Designing a minibinder against a NUDIX hydrolase

How does a small helical protein grip a surface made largely of loops, where positive and negative charges lie side by side? This site on a NUDIX hydrolase mixes arginines and carboxylates with exposed backbone and a few hydrophobic side chains, and any polar group that a binder covers needs a replacement for the water it loses. All structures and outcomes here are computed predictions, plausible but untested by experiment.

Target sequence: MARYPQILSVHLFLLRDDEILLQLRKNTGYRDGCWSVIAGHVEAKESATNAMMREAKEESGILLDSKDLVLVHVMHRFENQERVDFFFKANKWKGEPVIMEPNKAGALEWVRLSELPYNVVPYVKQAIELGLKKGQIYSEYGWT

Starting binder, 64 residues: MKLSDLSNKQWRALSAMPEFPEKYSAFVRKNGLDEDVPDPKAVQDALLAENPELRELIEKAAKV

Folding the sequences together gives this model.
């Protein structure tokens, strides 16, 4: 009997002073035109930390060190499929973030945490508010 | 004009027009979509078919 699968994803709250790096979704089919963060799936035989470092490099060209990643929130999310979302923060990296996937990202912008755009992807906004701002370790999204 | 024709500057301008992300978000909820969309272009085409008024916003963004 197979166990019920969960899709693992990692999300990066890249922080500079009071700002967070947001990424404008483009041509993905999911909430295009909304702001999200650098994120992606954990692949086979890959740890969440390694996935976070890989996605940051692939999407923005920055280099993260595993010692500088801090897990700040975990979300159990139901949105069509069952998902476990890891949210890391980092305030140290090498390089300058630039769009490395211009077909899938329309912009990368530093945004004040006190002035988030209205169109942040909703589950990401929840993780920023509950996890990053309020220090909650865990939340759920999309379960009825 | 197709959404794929927009430059990143034009895409940013379209995304700042609230009606566009609002209609897209409503479409995602209605159709139960997630980030694992196999055919993003088909989703874009369906969005525009259901929301033809968005073409005016796209044309406005194309002038940026």

The binder's first helix lies against target L24, K26 and W35, and its second meets target Y30, R31, D32 and Y118. An acidic loop then faces target H41, R77 and R83, and the third helix rests by target N27, T28 and G29. Each trial alters the parent sequence, meaning the best design so far, and every change refers to the binder.

1. What happens when E35P puts proline in the loop? It is expected to hurt badly. Binder E35 forms salt bridges with target R77 and R83, whereas proline only rests against target Y30 and N80. The lost charge pairing probably outweighs any relief from repulsion by nearby target E79, and proline may also constrain the loop. The parent sequence stays.

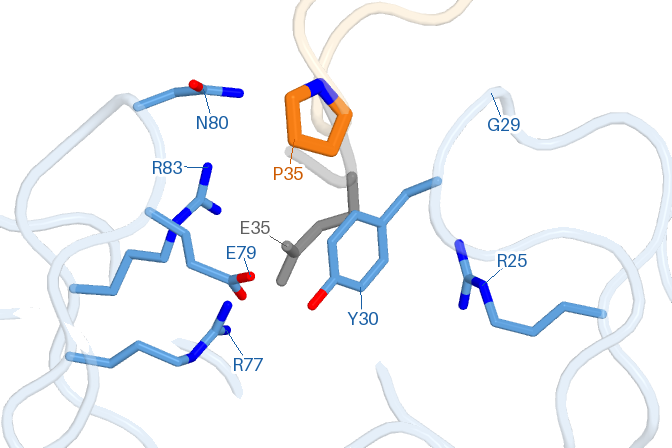
E35P is shown near target Y30, R77, N80 and R83, with the old side chain gray, the new one orange and target residues blue. These views use one predicted model apiece and draw its polar contacts as dashes; the text counts only contacts that most of the models share.

2. What does P40Q do in the third helix? It is expected to make little difference. Proline touches target T28, while glutamine also reaches N27 and hydrogen-bonds to the target backbone at T28 and G29. Losses elsewhere, including binder V28's contact with target Y30 and R31, may offset these gains. The change is not kept.

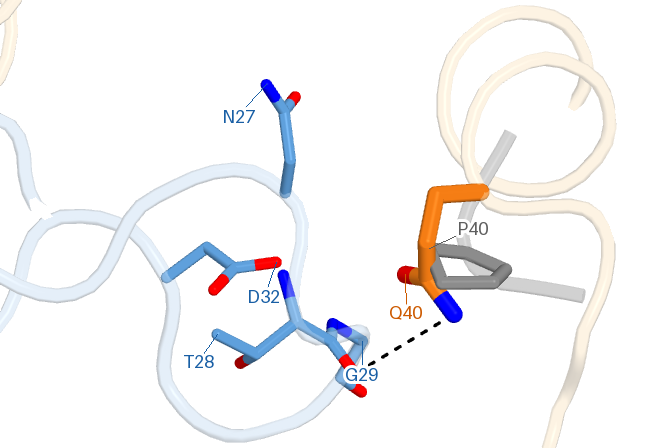
P40Q is shown beside target N27, T28 and G29.

3. How does R12I/R29F/V43A fare? It is expected to hurt severely and is dropped. In the parent sequence, R12 pairs with target E109, R29 sits near the like-charged target R31, and V43 touches target G29. The variant cannot be placed reliably on the target, so its contacts cannot show which change is responsible.

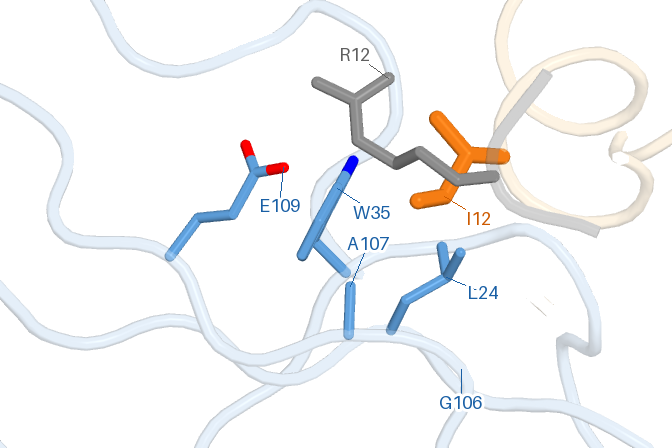
R12I is shown near target L24, W35 and E109.

4. What follows from N8Y/F20Y/V43S? The set is expected to hurt greatly and is discarded. Binder N8 hydrogen-bonds to target K26, F20 grazes target D32 and G33, and V43 meets target G29. No dependable binding arrangement emerges afterward. Tyrosine may be too bulky at position 8, but that change is not isolated.

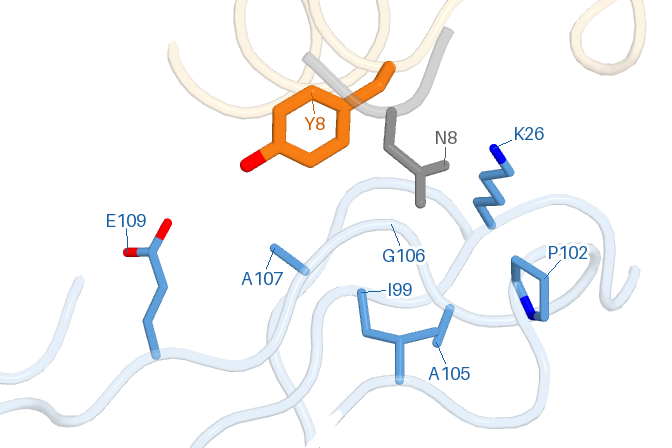
N8Y is shown near target K26, A105 and G106.

5. What about N8T alone, in the first helix? It is expected to be roughly neutral and is not adopted. Threonine keeps asparagine's contact with target G106 but loses the hydrogen bond to target K26, which suggests that this bond contributes little.

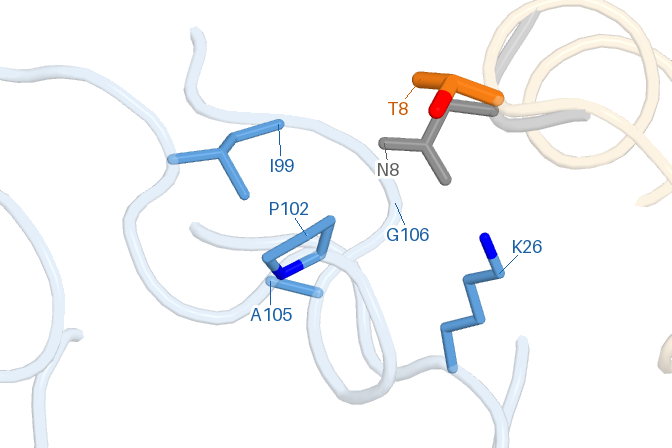
N8T is shown beside target K26 and G106.

6. How does the design respond to S15K/V28W/G32Y? These changes are expected to hurt badly and are left behind. Binder S15 fits against target L24 and G33, V28 meets target Y30 and R31, and G32 skims target N80. Every replacement is larger, so crowding is plausible, although the resulting complex is too uncertain to confirm it.

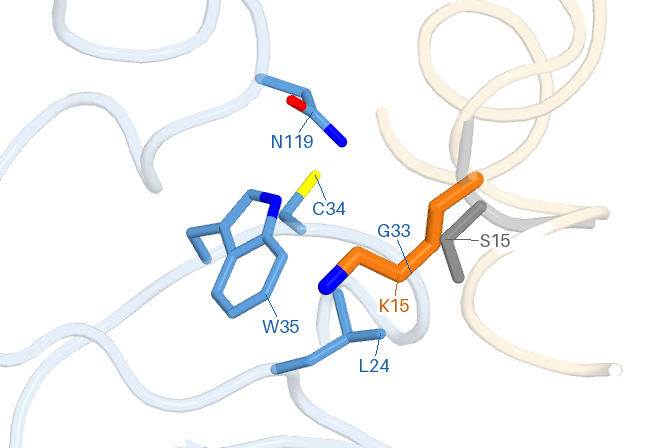
S15K is overlaid on the parent's pose near target L24, G33 and W35.

7. What does V37T do in the loop? It is expected to help. Valine lies against target G29, while the similarly shaped but more polar threonine only brushes T28 and G29. Elsewhere, binder S15 gains a backbone hydrogen bond to target Y118, and binder P40 reaches target N27. A hydroxyl may suit these polar surroundings, though the local contacts do not explain the gain. T37 joins the parent sequence.

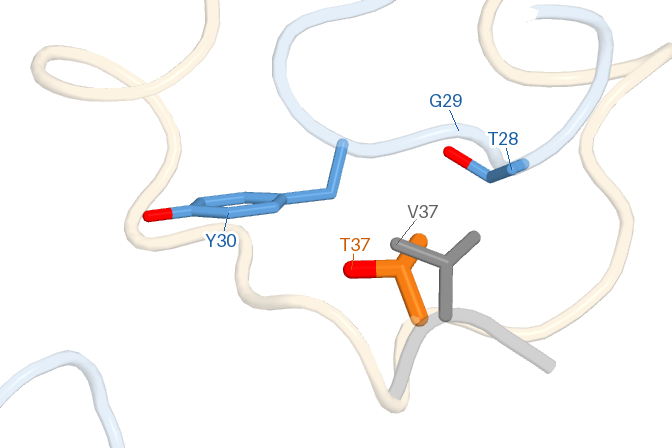
V37T is shown beside target T28, G29 and Y30.

8. What comes of Y24L/L33F/D34V? The combination is expected to hurt severely and is dropped. It removes the groups through which binder Y24 hydrogen-bonds to target D32 and binder D34 engages target N80, Q81 and R83. Binder L33 has only glancing contacts to lose. The polar losses are a likely cause, but the variant has no trustworthy placement to inspect.

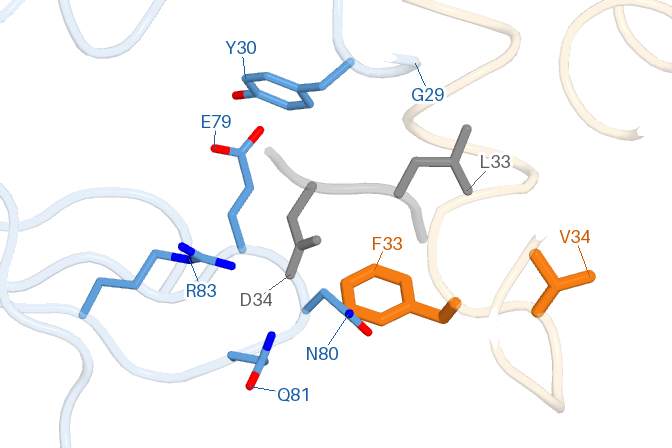
D34V and L33F are overlaid on the parent's pose near target Y30, N80, Q81 and R83.

9. Where does Y24L/E35M/D36A lead? It is expected to hurt greatly, so the parent sequence stands. Besides removing the tyrosine, it takes away binder E35's salt bridges to target R77 and R83, and binder D36's links to target H41 and R83. No clear complex is predicted, perhaps because nonpolar side chains cannot satisfy this basic patch.

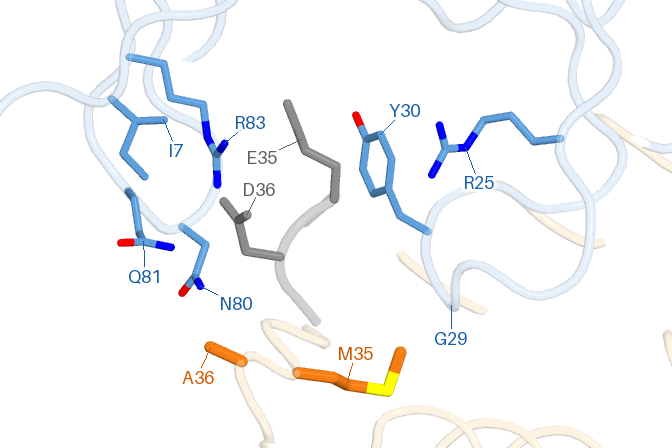
E35M and D36A are overlaid on the parent's pose near target Y30, N80 and R83.

10. What is the effect of N8S/V28F/P40Y? It is expected neither to help nor to hurt appreciably, and is not kept. Serine preserves the hydrogen bond to target K26 and adds one to the backbone of target A105. Phenylalanine keeps valine's contact with target Y30 but not R31, and tyrosine covers target N27 and T28 as proline does. Binder positions 28 and 40 seem to have room for these rings.

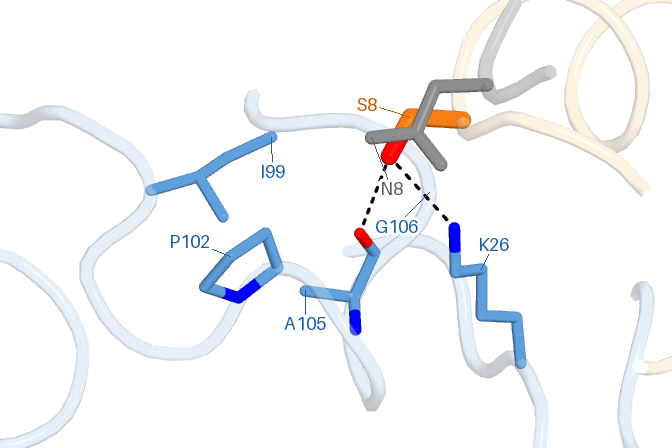
N8S is shown beside target K26, A105 and G106.

11. How does P18D/D34Y/P40R compare with the parent sequence? It is expected to hurt badly and is discarded. Binder P18 rests on target Y118, D34 pairs with target R83, and P40 touches target N27 and T28. The new contacts cannot be assigned with confidence. Losing the aspartate is a suspect shared with trial 8, though neither trial isolates it.

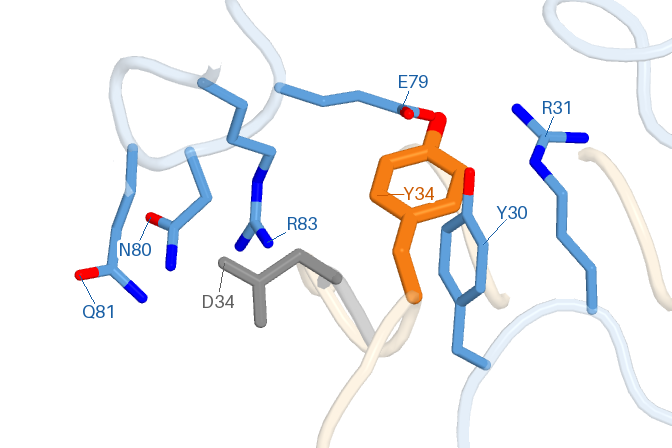
D34Y is overlaid on the parent's pose near target N80, Q81 and R83.

12. What happens with R12V/D36L/P40S? The set is expected to hurt severely and is dropped. Valine cannot reproduce binder R12's salt bridge to target E109, nor can leucine replace binder D36's polar bonds to target H41 and R83. Serine also replaces the proline beside target T28. With the binder's placement unresolved, these effects cannot be separated.

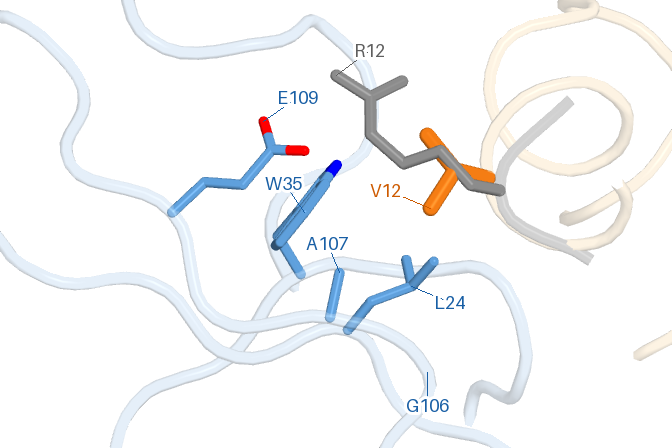
R12V is shown near target L24, W35 and E109.

13. What does N8D/S25E/Q44H do across the three helices? It is expected to help. At binder positions 8 and 25, hydrogen bonds become salt bridges to target K26 and R31 respectively. Position 44 trades a hydrogen bond to target N27 for hydrogen bonding and packing with target D32. Better charge matching is a reasonable explanation, but the credit belongs to the set, and all three enter the parent sequence.

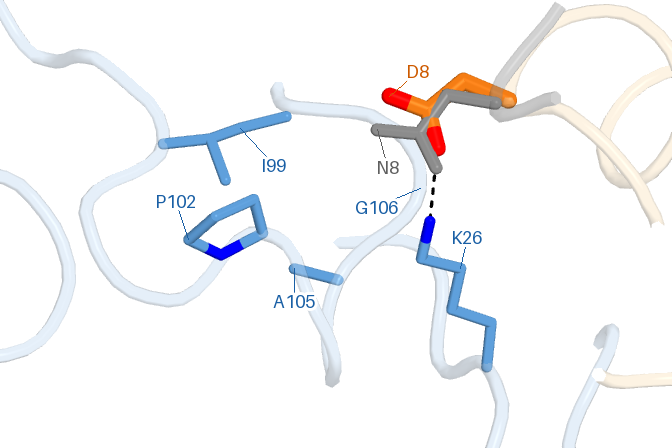
N8D is shown beside target K26 and G106.

14. What about D8A/S15A/A16E, all in the first helix? These changes are expected to hurt greatly and are not kept. Alanine at position 8 loses the salt bridge to target K26, alanine at 15 still meets target L24 and G33 but loses backbone hydrogen bonds to Y118 and N119, and position 16 still only grazes target Y118. Alanine retains the backbone groups, so those lost bonds suggest that the helix shifts.

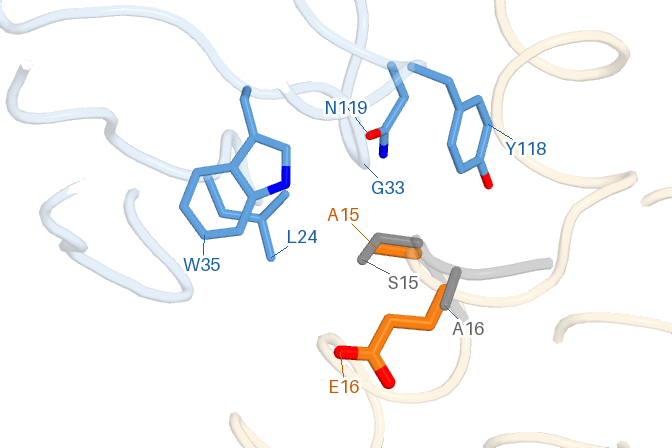
S15A and A16E are shown near target L24, G33, Y118 and N119.

15. How does P18K/L33Y/E35A turn out? It is expected to hurt badly and is set aside. Lysine keeps proline's contact with target Y118 and adds a backbone hydrogen bond, while binder position 33 stays peripheral. Alanine still touches target Y30 but gives up the salt bridges to R77 and R83. Together with trial 1, this points to the missing carboxylate as the likely cause.

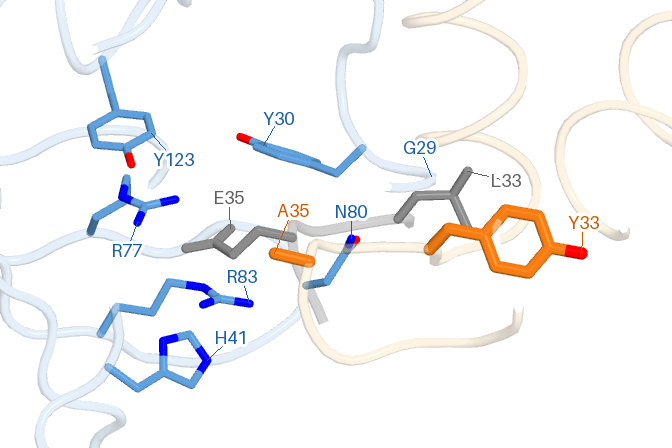
E35A and L33Y are shown near target Y30, R77, N80 and R83.

16. What results from R12Q/K23R/V28F? The set is expected to help. Binder position 12 gives up target W35 and the salt bridge to E109, and instead lies against target L24 and A107 and hydrogen-bonds to the backbone of G106. That salt bridge therefore appears dispensable. Position 23 makes no lasting contact before or after, and F28 keeps target Y30 while leaving R31. Glutamine's fit may explain the gain, though it is not tested alone. All three changes carry forward.

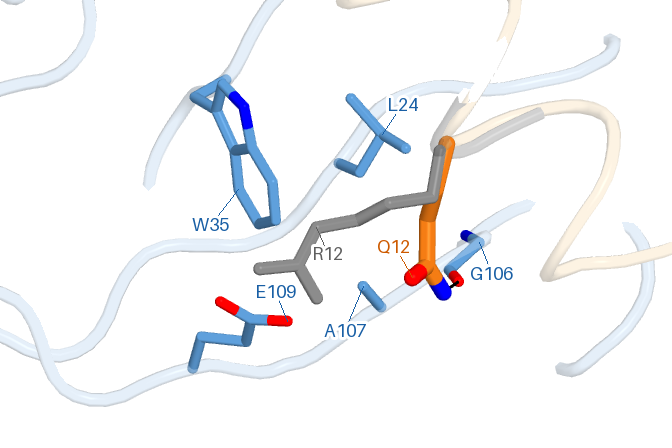
R12Q is shown near target L24, G106, A107 and E109.

17. What follows from D8E/F28L/P40L? It is expected to hurt severely and is dropped. Glutamate keeps the charge at binder position 8 but loses the salt bridge to target K26, hinting that side-chain length matters. The leucines retain their predecessors' partners, yet binder Y24, T37 and H44 lose packing against target Y30, G29 and D32 respectively, so the cost may be spread out.

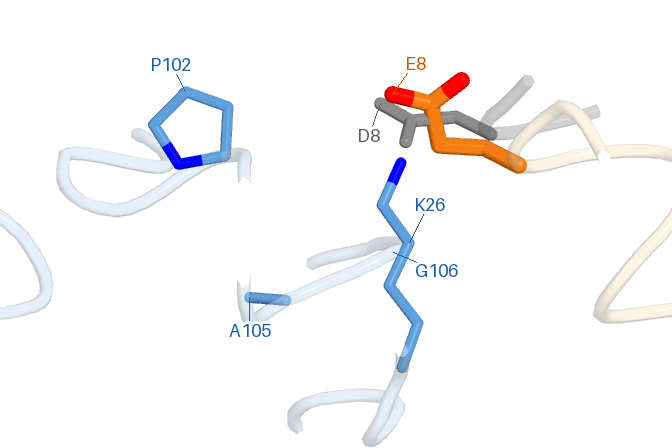
D8E is shown beside target K26 and G106.

18. How does F20H/L33V/H44W fare? It is expected to hurt greatly, leaving the parent sequence in place. Binder F20 and L33 only skim the target, whereas H44 hydrogen-bonds to target D32 and rests against it. Tryptophan may not fit there, but the variant yields no reliable complex in which to check.

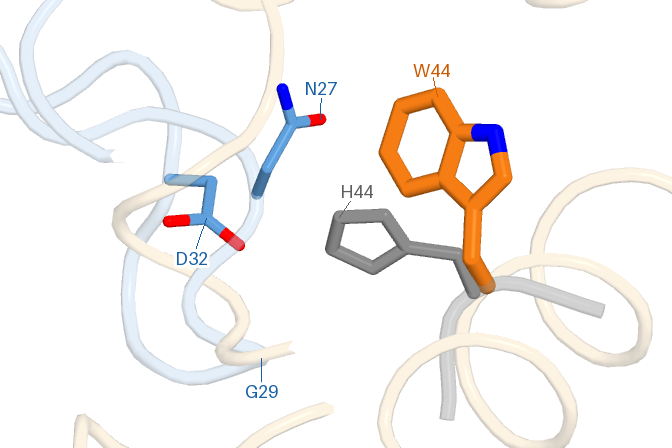
H44W is overlaid on the parent's pose near target N27, G29 and D32.

The best design overall carries N8D/R12Q/K23R/S25E/V28F/V37T/Q44H, changes that together are expected to help greatly relative to the start.

Final sequence: MKLSDLSDKQWQALSAMPEFPERYEAFFRKNGLDEDTPDPKAVHDALLAENPELRELIEKAAKV

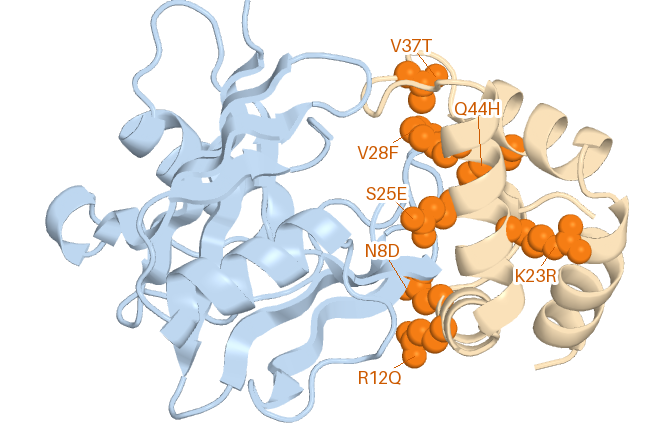
The whole final complex is shown with the target pale blue, the binder pale orange and side chains that differ from the start as orange spheres.

For this target, the predictions favor acidic side chains facing its basic ones. Binder D34, E35 and D36 gather around target R83, with E35 also reaching target R77 and D36 reaching target H41. The evidence is most direct for E35, the only one of the three changed alone. On the helices, the favored pairings are aspartate at binder position 8 with target K26 and glutamate at 25 with target R31.

Around these charges, the predictions favor polar groups that fit closely: glutamine at binder position 12, serine at 15, threonine at 37, and tyrosine at 24 with histidine at 44, both bonding to target D32. Packing comes from binder W11 against target K26, D32 and G33, binder P18 and P21 against target Y118, binder F28 against target Y30, and binder P40 and V43 along target N27 to G29.

The predictions disfavor sets that neutralize the acidic loop, remove the tyrosine at binder position 24, put isoleucine or valine at 12, or add bulk at 8, 15 or 44. Most of this evidence comes from grouped changes, so each individual preference remains an inference.